# Designing a minibinder against NADH-quinone oxidoreductase subunit E

How does a small helical protein hold a surface that mixes greasy side chains with polar groups? Covering hydrocarbon is usually favorable, but any polar group that gets buried gives up its water and needs compensation. That is the problem posed by this site on NADH-quinone oxidoreductase subunit E from Candidatus Hakubella thermalkaliphila.

Target sequence: MSSTRQGKRGQLIPILQQIQGRFGYLPKEEMVKVAELCGVTESTVFGVASFYALFRFTPIGKTRVMVCRGTACHVRGARQIMEATEKELGIKEGQTTPDLEYTLESVACIGCCALGPCIMTIETTEGQVTSTVHGRLNSGKVTEIFARGRE

Starting binder: SEYLRRLNREMRQYQRNGRLFMEDLRDQLEDNRGDREEARSIMRFMRVERRRYEATMRDRMEVRRELLQ

In silico complex, binder last:
């Protein structure tokens, strides 16, 4: 039995980053392989991966739509904003639209609690990243965000 | 309330996951103790993520306090 189980845990984050660099997200199959390779439970791998806000668990669309679920936003209506966004995009939290235009996810606090409820969108085009924070949202404003993006 | 129970569960899970994450970074730091530049990079990453953890916990504790009123 290897006595270096703990040392292989010291490689979880770098390995997960490499996987995300290759696939654009962390496929469940790859996380299971990481657990086996590093001699840790799948729960440990998922826990480590889930802590870091930049890891993703679904295929990436051109635009990442991130609904803030920080404590203030969550209490003040982030769920209703998530539901409106799910309806508008036709997908559930954690999914990517079939045309690969949008990925919908929730994230830990993004520092916009005073503007809650809020959405951050991140568009990646030819290596350029453009982020926008949309604050003080209601369902009507969610509709406006995504109607414009489809033109 | 339902929100209080959810918040408590989320806070416990976040604490556990943060501990596991920091343990991996500490293991990386030990594995790189002979490489000063990499060790400094790892320590900086740990500091950034610890600050984020603390800020998130403060926000959640504030919401929890509001829910207990």
């Amino acid at each position: 039995m290897s006595s270096t189980r703990q040392g292989k845990r010291g490689q979880l984050i770098p390995i997960l980053q490499q996987i995300q660099g290759r696939f654009g997200y962390l496929p469940k199959e790859e996380m299971v392989k990481v657990a086996e390779l590093c001699g840790v439970t799948e729960s440990t791998v998922f826990g480590v991966a889930s802590f870091y806000a930049l890891f993703r668990f679904t295929p990436i669309g051109k635009t990442r739509v991130m609904v803030c679920r920080g404590t203030a936003c969550h209490v003040r209506g982030a769920r209703q904003i998530m539901e409106a966004t799910e309806k508008e995009l036709g997908i559930k939290e954690g999914q990517t639209t079939p045309d690969l235009e949008y990925t919908l996810e929730s994230v830990a606090c993004i520092g916009c609690c005073a503007l809650g409820p809020c959405i951050m969108t991140i568009e990646t085009t030819e290596g350029q990243v453009t982020s926008t924070v949309h604050g003080r949202l209601n369902s009507g404003k969610v509709t406006e965000i995504f109607a414009r993006g489809r033109e | 309330s339902e929100y209080l129970r959810r918040l408590n569960r989320e806070m416990r899970q976040y604490q556990r996951n943060g501990r596991l994450f920091m343990e991996d970074l500490r293991d990386q730091l030990e594995d790189n103790r002979g490489d000063r530049e990499e060790a400094r990079s790892i320590m900086r990453f740990m500091r950034v993520e610890r600050r984020r953890y603390e800020a998130t916990m403060r926000d959640r504790m504030e919401v929890r306090r509001e829910l207990l009123q």

All structures and binding effects here are computed, not measured. The binder has 69 residues and meets the target with two helices. Each variant adds mutations to the current lead, the best design so far.

## Gln28→Asn and Asp31→Glu

Q: Is this variant predicted to weaken or strengthen the association?

A: Weaken it. In the starting binder's first helix, Gln28 rests against target Gly10 and Pro14, while Asp31 grazes target Gly7. The variant has no reliable pose, so its contacts cannot explain the loss.

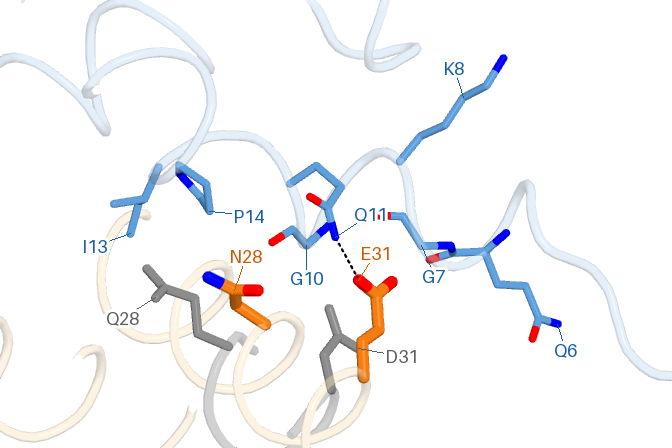
Gln28→Asn and Asp31→Glu near target Gly7, Gly10 and Pro14, with old side chains gray, new ones orange and target residues blue. These views use one predicted model apiece and draw its polar contacts as dashes; the text counts only contacts that most of the models share.

## Phe45→Met and Leu67→Glu

Q: Would these mutations hurt the binder's modelled grip?

A: No, they improve it greatly, and both carry forward. On the second helix, Met45 lies against target Tyr52 as Phe45 did, while position 67 makes no lasting contact either way. Binder Asn17 loses touch with target Phe51. Flexible methionine may fit the tyrosine better, and glutamate may suit an exposed position, but neither is tested alone.

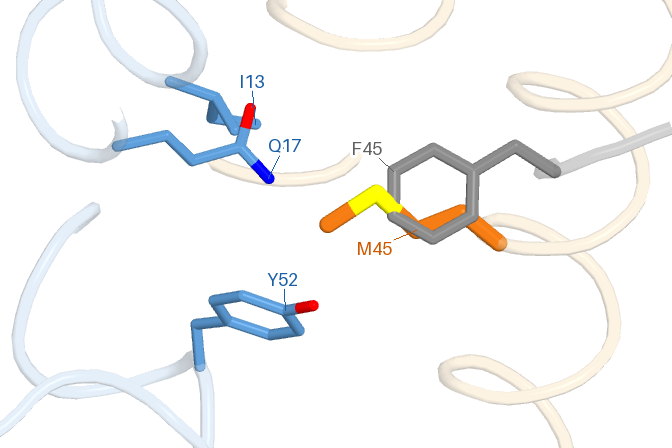
Phe45→Met beside target Ile13, Gln17 and Tyr52.

## Asp27→Gln and Gln28→Ser

Q: Is this a stronger predicted binder than the current lead?

A: No, much weaker. Neutral Gln27 gives up the salt bridge to target Arg9 and touches target Gly10 instead. Ser28 hydrogen-bonds to that glycine's backbone but no longer reaches target Pro14. Binder Arg16 also loses its hydrogen bond to target Ser43. The new contacts apparently fail to repay these losses.

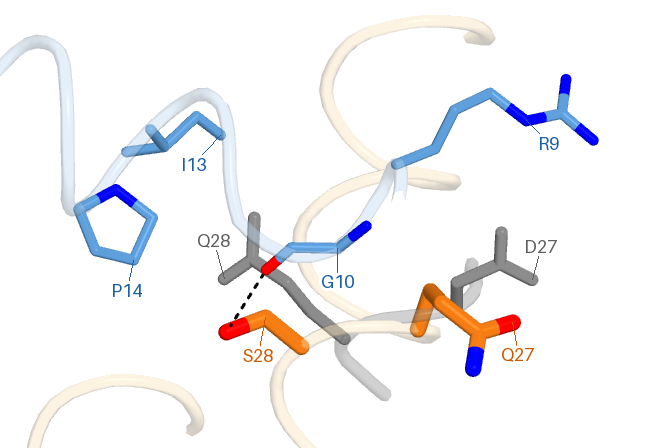
Asp27→Gln and Gln28→Ser near target Arg9, Gly10 and Pro14.

## Phe21→Trp and Gln28→Lys

Q: What is the computed consequence for binding?

A: Sharply reduced binding, with no trustworthy pose. Binder Phe21 normally nestles among target Ile13, Val48, Phe51 and Tyr52. Tryptophan may be too bulky there, although putting a charge at position 28 could also be responsible.

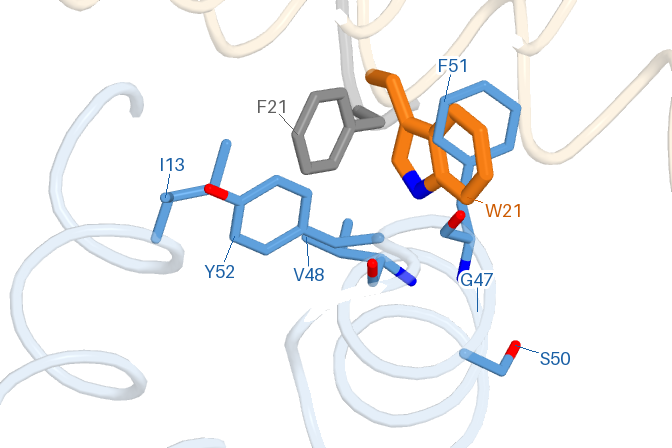
Phe21→Trp laid onto the earlier pose, among target Ile13, Val48, Phe51 and Tyr52.

## Leu20→Gln and Gln28→Tyr

Q: Is predicted binding worse or better?

A: Far worse, and the pose is uncertain. Binder Leu20 covers target Thr44, a job that polar glutamine may do poorly. Tyrosine, meanwhile, may not fit where Gln28 meets target Gly10 and Pro14.

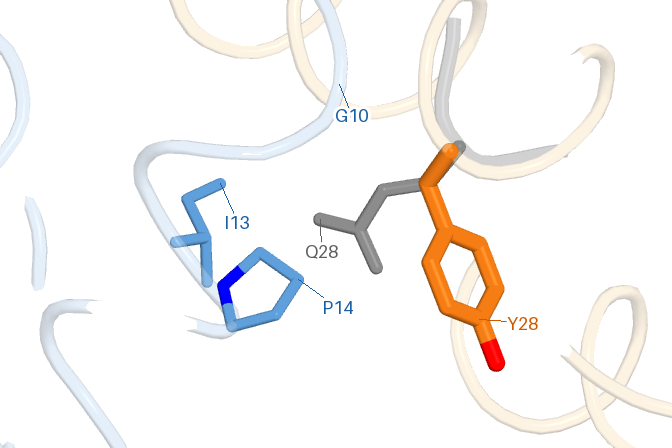
Gln28→Tyr laid onto the earlier pose, near target Gly10, Ile13 and Pro14.

## Glu49→Asp and Arg52→Glu

Q: Does the model favor this variant, disfavor it, or see no difference?

A: It strongly disfavors it and finds no dependable pose. In the lead, Glu49 leans on target Tyr52, while Arg52 hydrogen-bonds to the backbone of target Phe51 and touches target Ala53. Aspartate has less reach, and glutamate cannot donate that bond, so both changes plausibly cost something.

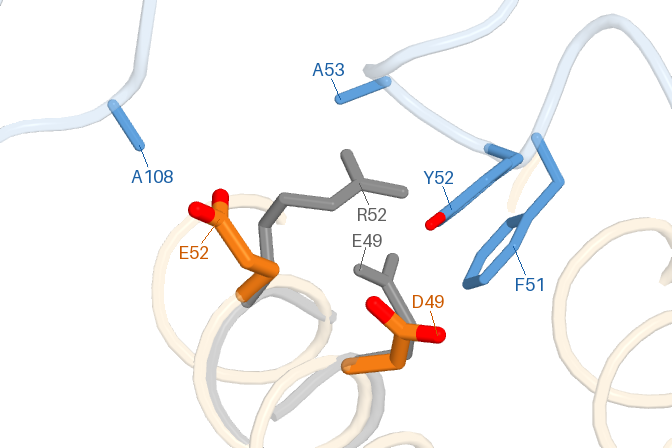
Glu49→Asp and Arg52→Glu laid onto the earlier pose, near target Phe51, Tyr52 and Ala53.

## Arg52→Lys and Glu62→Lys

Q: Should the association loosen or tighten, according to the model?

A: It loosens. Lys52 keeps the positive charge but loses arginine's contacts with target Phe51 and Ala53. Position 62 stays clear of the target before and after. This suggests that arginine's reach and hydrogen-bonding geometry matter beyond its charge.

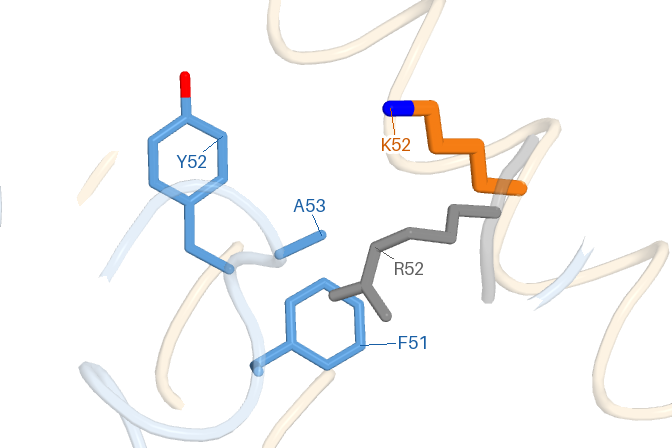
Arg52→Lys near target Phe51, Tyr52 and Ala53.

## Leu7→Lys and Asp24→Ala

Q: Would the predicted grip suffer?

A: No, it improves, and both mutations join the lead. Position 7 has no steady contact before or after. Asp24 hydrogen-bonds to the target backbone from Gly10 to Ile13, whereas Ala24 simply sits against target Ile13. The pose shifts, and binder Glu23 gains a salt bridge to target Arg9.

Burying aspartate's charge may cost more than its hydrogen bonds return, and alanine also favors helices. Lys7 could still contribute indirectly.

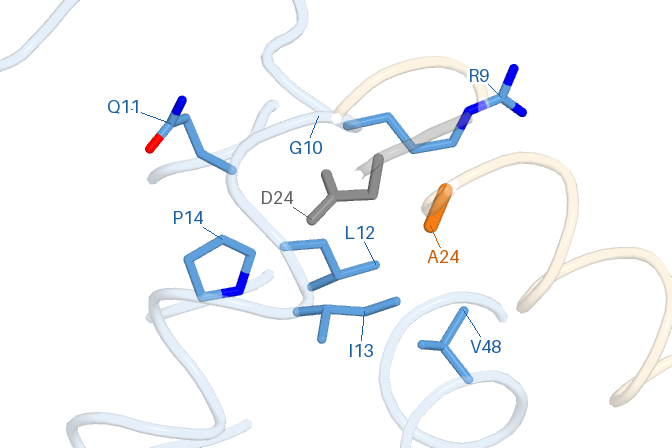
Asp24→Ala beside target Gly10, Gln11, Leu12 and Ile13.

## Leu25→Met and Glu49→Arg

Q: Is this variant expected to bind more strongly than the current lead?

A: No, more weakly. Met25 still touches target Ile13, and Arg49 still touches target Tyr52, but binder Arg52 loses its backbone hydrogen bond to target Phe51. A second positive charge one helical turn away may push Arg52 out of place.

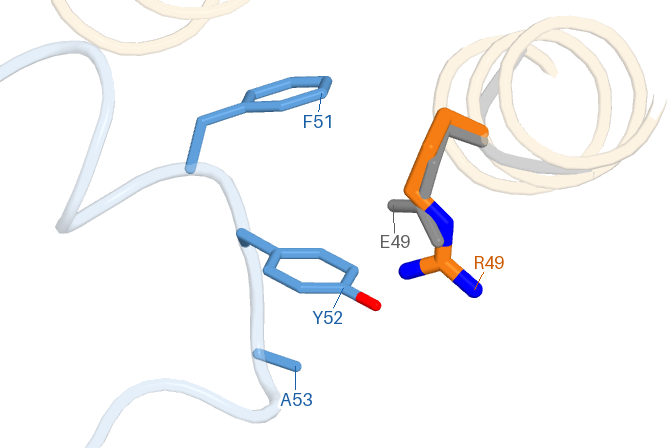
Glu49→Arg near target Phe51, Tyr52 and Ala53.

## Asn17→Leu and Phe21→Met

Q: What happens to modelled binding?

A: It drops steeply, leaving no credible pose. In the lead, Asn17 fits against target Gly47 and Phe51, beside the hydrophobic patch that binder Phe21 covers. Changing both neighbors may spoil that fit.

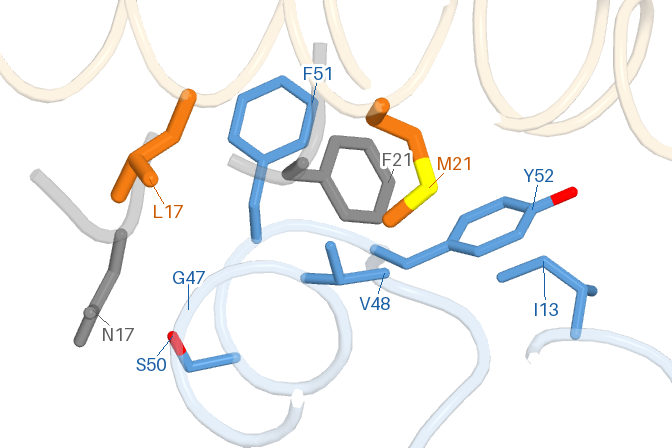
Asn17→Leu and Phe21→Met near target Ile13, Gly47, Val48 and Phe51.

## Phe21→Met and Asp59→Leu

Q: Is computed binding worse or better with this pair?

A: Worse. Met21 keeps target Ile13, Phe51 and Tyr52 but misses Val48, which binder Ala24 now touches. The salt bridge from binder Glu23 also disappears, and position 59 remains off the interface. Methionine seems an incomplete substitute for the ring. The milder loss here hints that Leu17 adds to the previous variant's trouble.

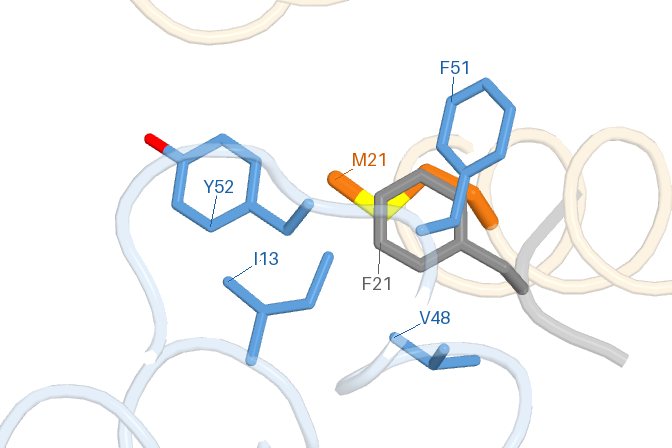
Phe21→Met among target Ile13, Val48, Phe51 and Tyr52.

## Glu49→Ile and Tyr53→Ile

Q: Is the prediction a better, worse or equivalent binder?

A: A worse one. Position 49 trades target Tyr52 for Phe51, which Ile53 also touches, as Tyr53 did. Binder Met45 leaves target Tyr52, and both Arg52's hydrogen bond and Glu23's salt bridge vanish. Beta-branched side chains, though hydrophobic, may suit this helix and its aromatic partners poorly.

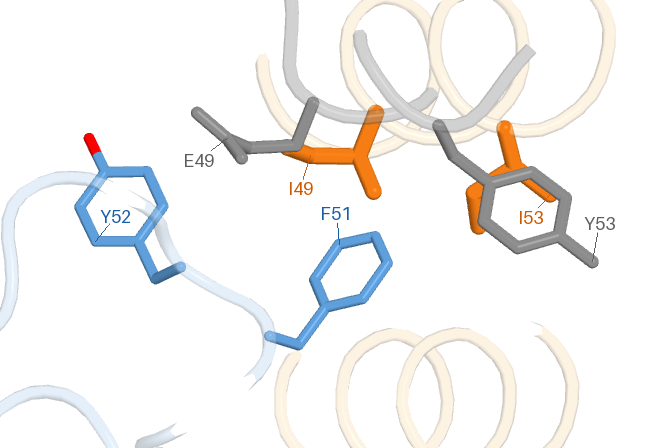
Glu49→Ile and Tyr53→Ile beside target Phe51 and Tyr52.

## Gly18→Phe and Glu66→Tyr

Q: Do these mutations weaken or strengthen the predicted association?

A: Neither, so the lead stays. Phe18 settles against target Phe51, which glycine only brushes, and position 66 remains out of contact. The pose shifts and binder Glu23 loses its salt bridge, perhaps cancelling the added packing.

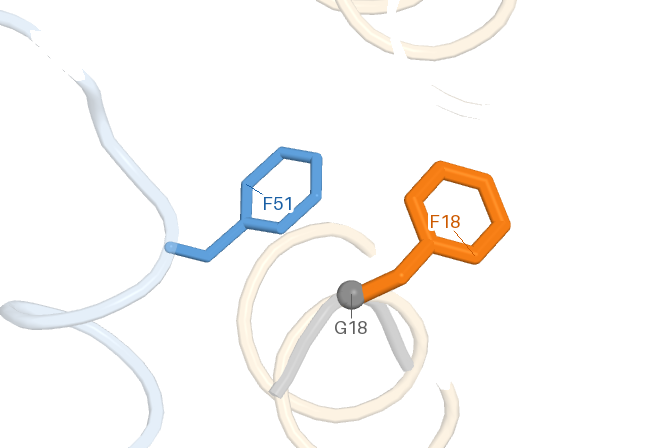
Gly18→Phe beside target Phe51, with the old binder laid onto the new pose.

## Phe21→Leu and Glu23→Pro

Q: Would this pair cost the binder any modelled grip?

A: Yes, a great deal, and no clear pose emerges. Leucine offers the hydrophobic patch less surface than phenylalanine. Proline cannot form a salt bridge with target Arg9 and probably disrupts the first helix.

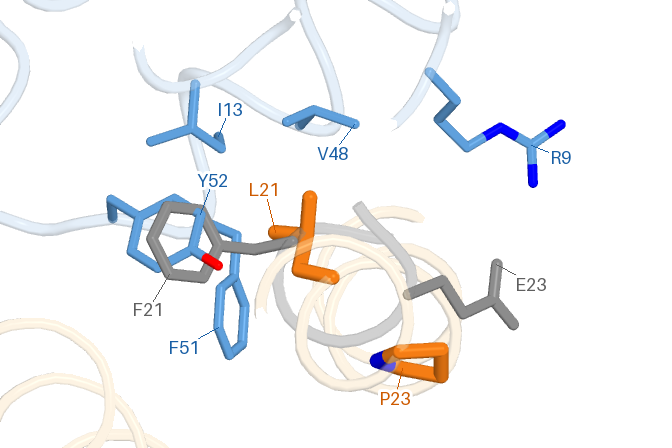
Phe21→Leu and Glu23→Pro near target Arg9, Ile13, Val48 and Phe51.

## Asn17→Gln and Phe21→Ala

Q: Does this variant beat the current lead in predicted strength?

A: No, it falls far short. Gln17 retains target Gly47 and Phe51, but Ala21 reaches only target Phe51 and Tyr52, abandoning Ile13 and Val48. Binder Met45 also loses target Tyr52. A gap at the center of the interface is the likeliest cause.

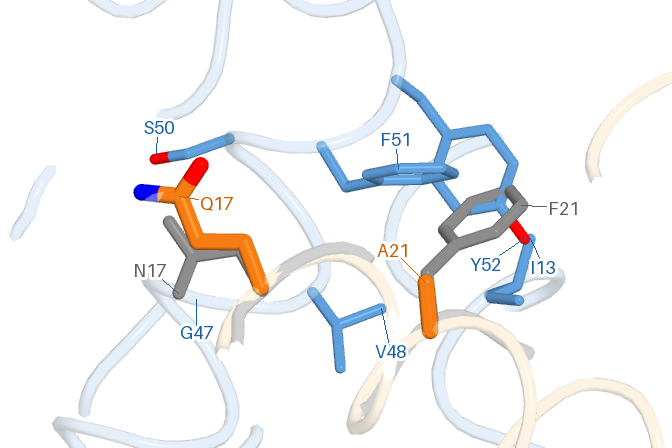
Asn17→Gln and Phe21→Ala near target Ile13, Gly47, Val48, Phe51 and Tyr52.

## Glu23→Pro and Leu25→Gly

Q: What is the expected effect on binding?

A: A large reduction, with an unreliable pose. The mutations remove the side chains that pair with target Arg9 and lean on target Ile13. Proline and glycine also both tend to destabilize helices, so the binder's own shape may suffer.

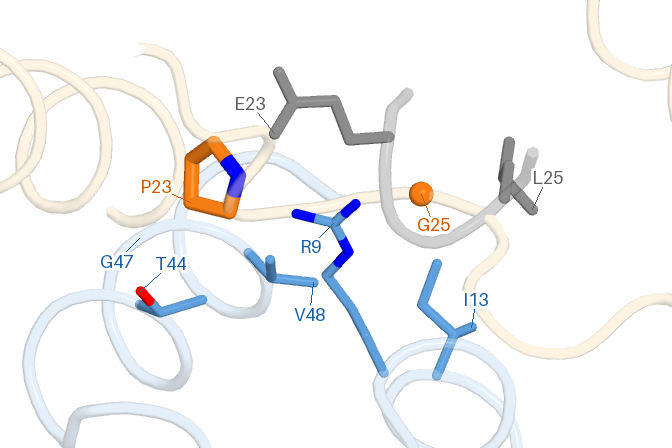
Glu23→Pro and Leu25→Gly laid onto the earlier pose, near target Arg9 and Ile13.

## Tyr53→Val and Asp59→Arg

Q: Does predicted binding get worse or better?

A: Worse. Val53 still meets target Phe51, and position 59 makes no stable contact either way. Binder Asn17 gains a hydrogen bond to target Ser50, but Glu23 loses its salt bridge. As with isoleucine, a smaller branched side chain may cover the target's ring less well than tyrosine.

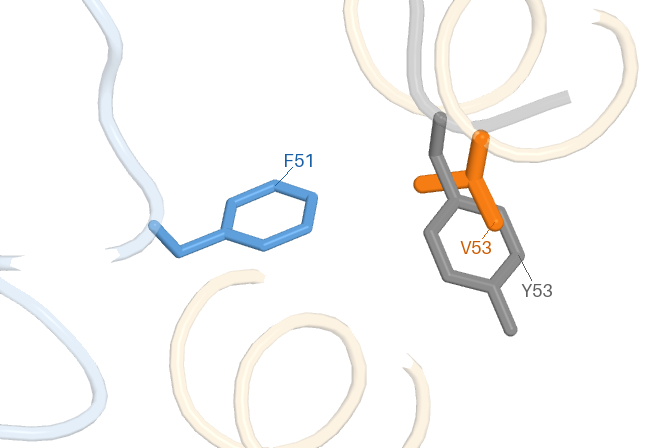
Tyr53→Val beside target Phe51.

## What this target wants from a binder

The best design combines Leu7→Lys, Asp24→Ala, Phe45→Met and Leu67→Glu. Its predicted binding is far better than the starting binder's, and its interface is modelled with confidence.

Final binder: SEYLRRKNREMRQYQRNGRLFMEALRDQLEDNRGDREEARSIMRMMRVERRRYEATMRDRMEVRREELQ

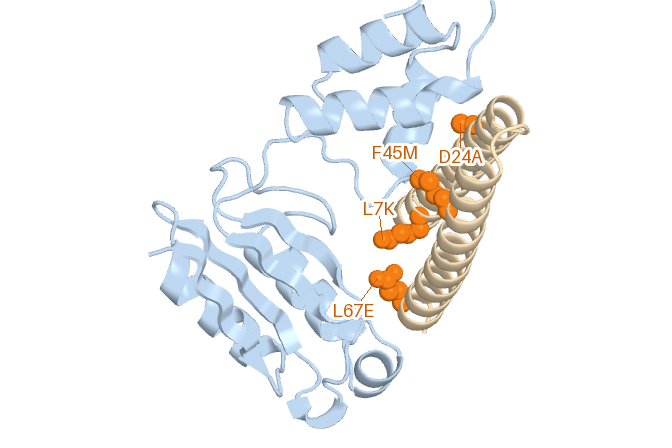
The final complex, with the target pale blue, the binder pale orange and side chains that differ from the start as orange spheres.

Because mutations come in pairs, lessons about single positions are inferences. At the center, the predictions favor binder Phe21 against target Ile13, Val48, Phe51 and Tyr52. Small Ala24 and hydrophobic Leu25 add cover on target Ile13, while binder Leu20 covers target Thr44. Binder Tyr14, Asn17 and Tyr53 surround target Phe51, and flexible Met45 and Glu49 lie along target Tyr52.

Around that core, they favor well-placed polar side chains: acids at binder positions 23 and 27 for target Arg9, glutamine at 28 against target Gly10 and Pro14, and arginines at 16 and 52 to hydrogen-bond with target Ser43 and the Phe51 backbone.

The predictions argue against resizing Phe21, replacing Gln28 or Arg52, putting beta-branched residues at 49 or 53, and introducing proline or glycine in the middle of the first helix. They also suggest caution about burying a charge at position 24, even one that forms hydrogen bonds.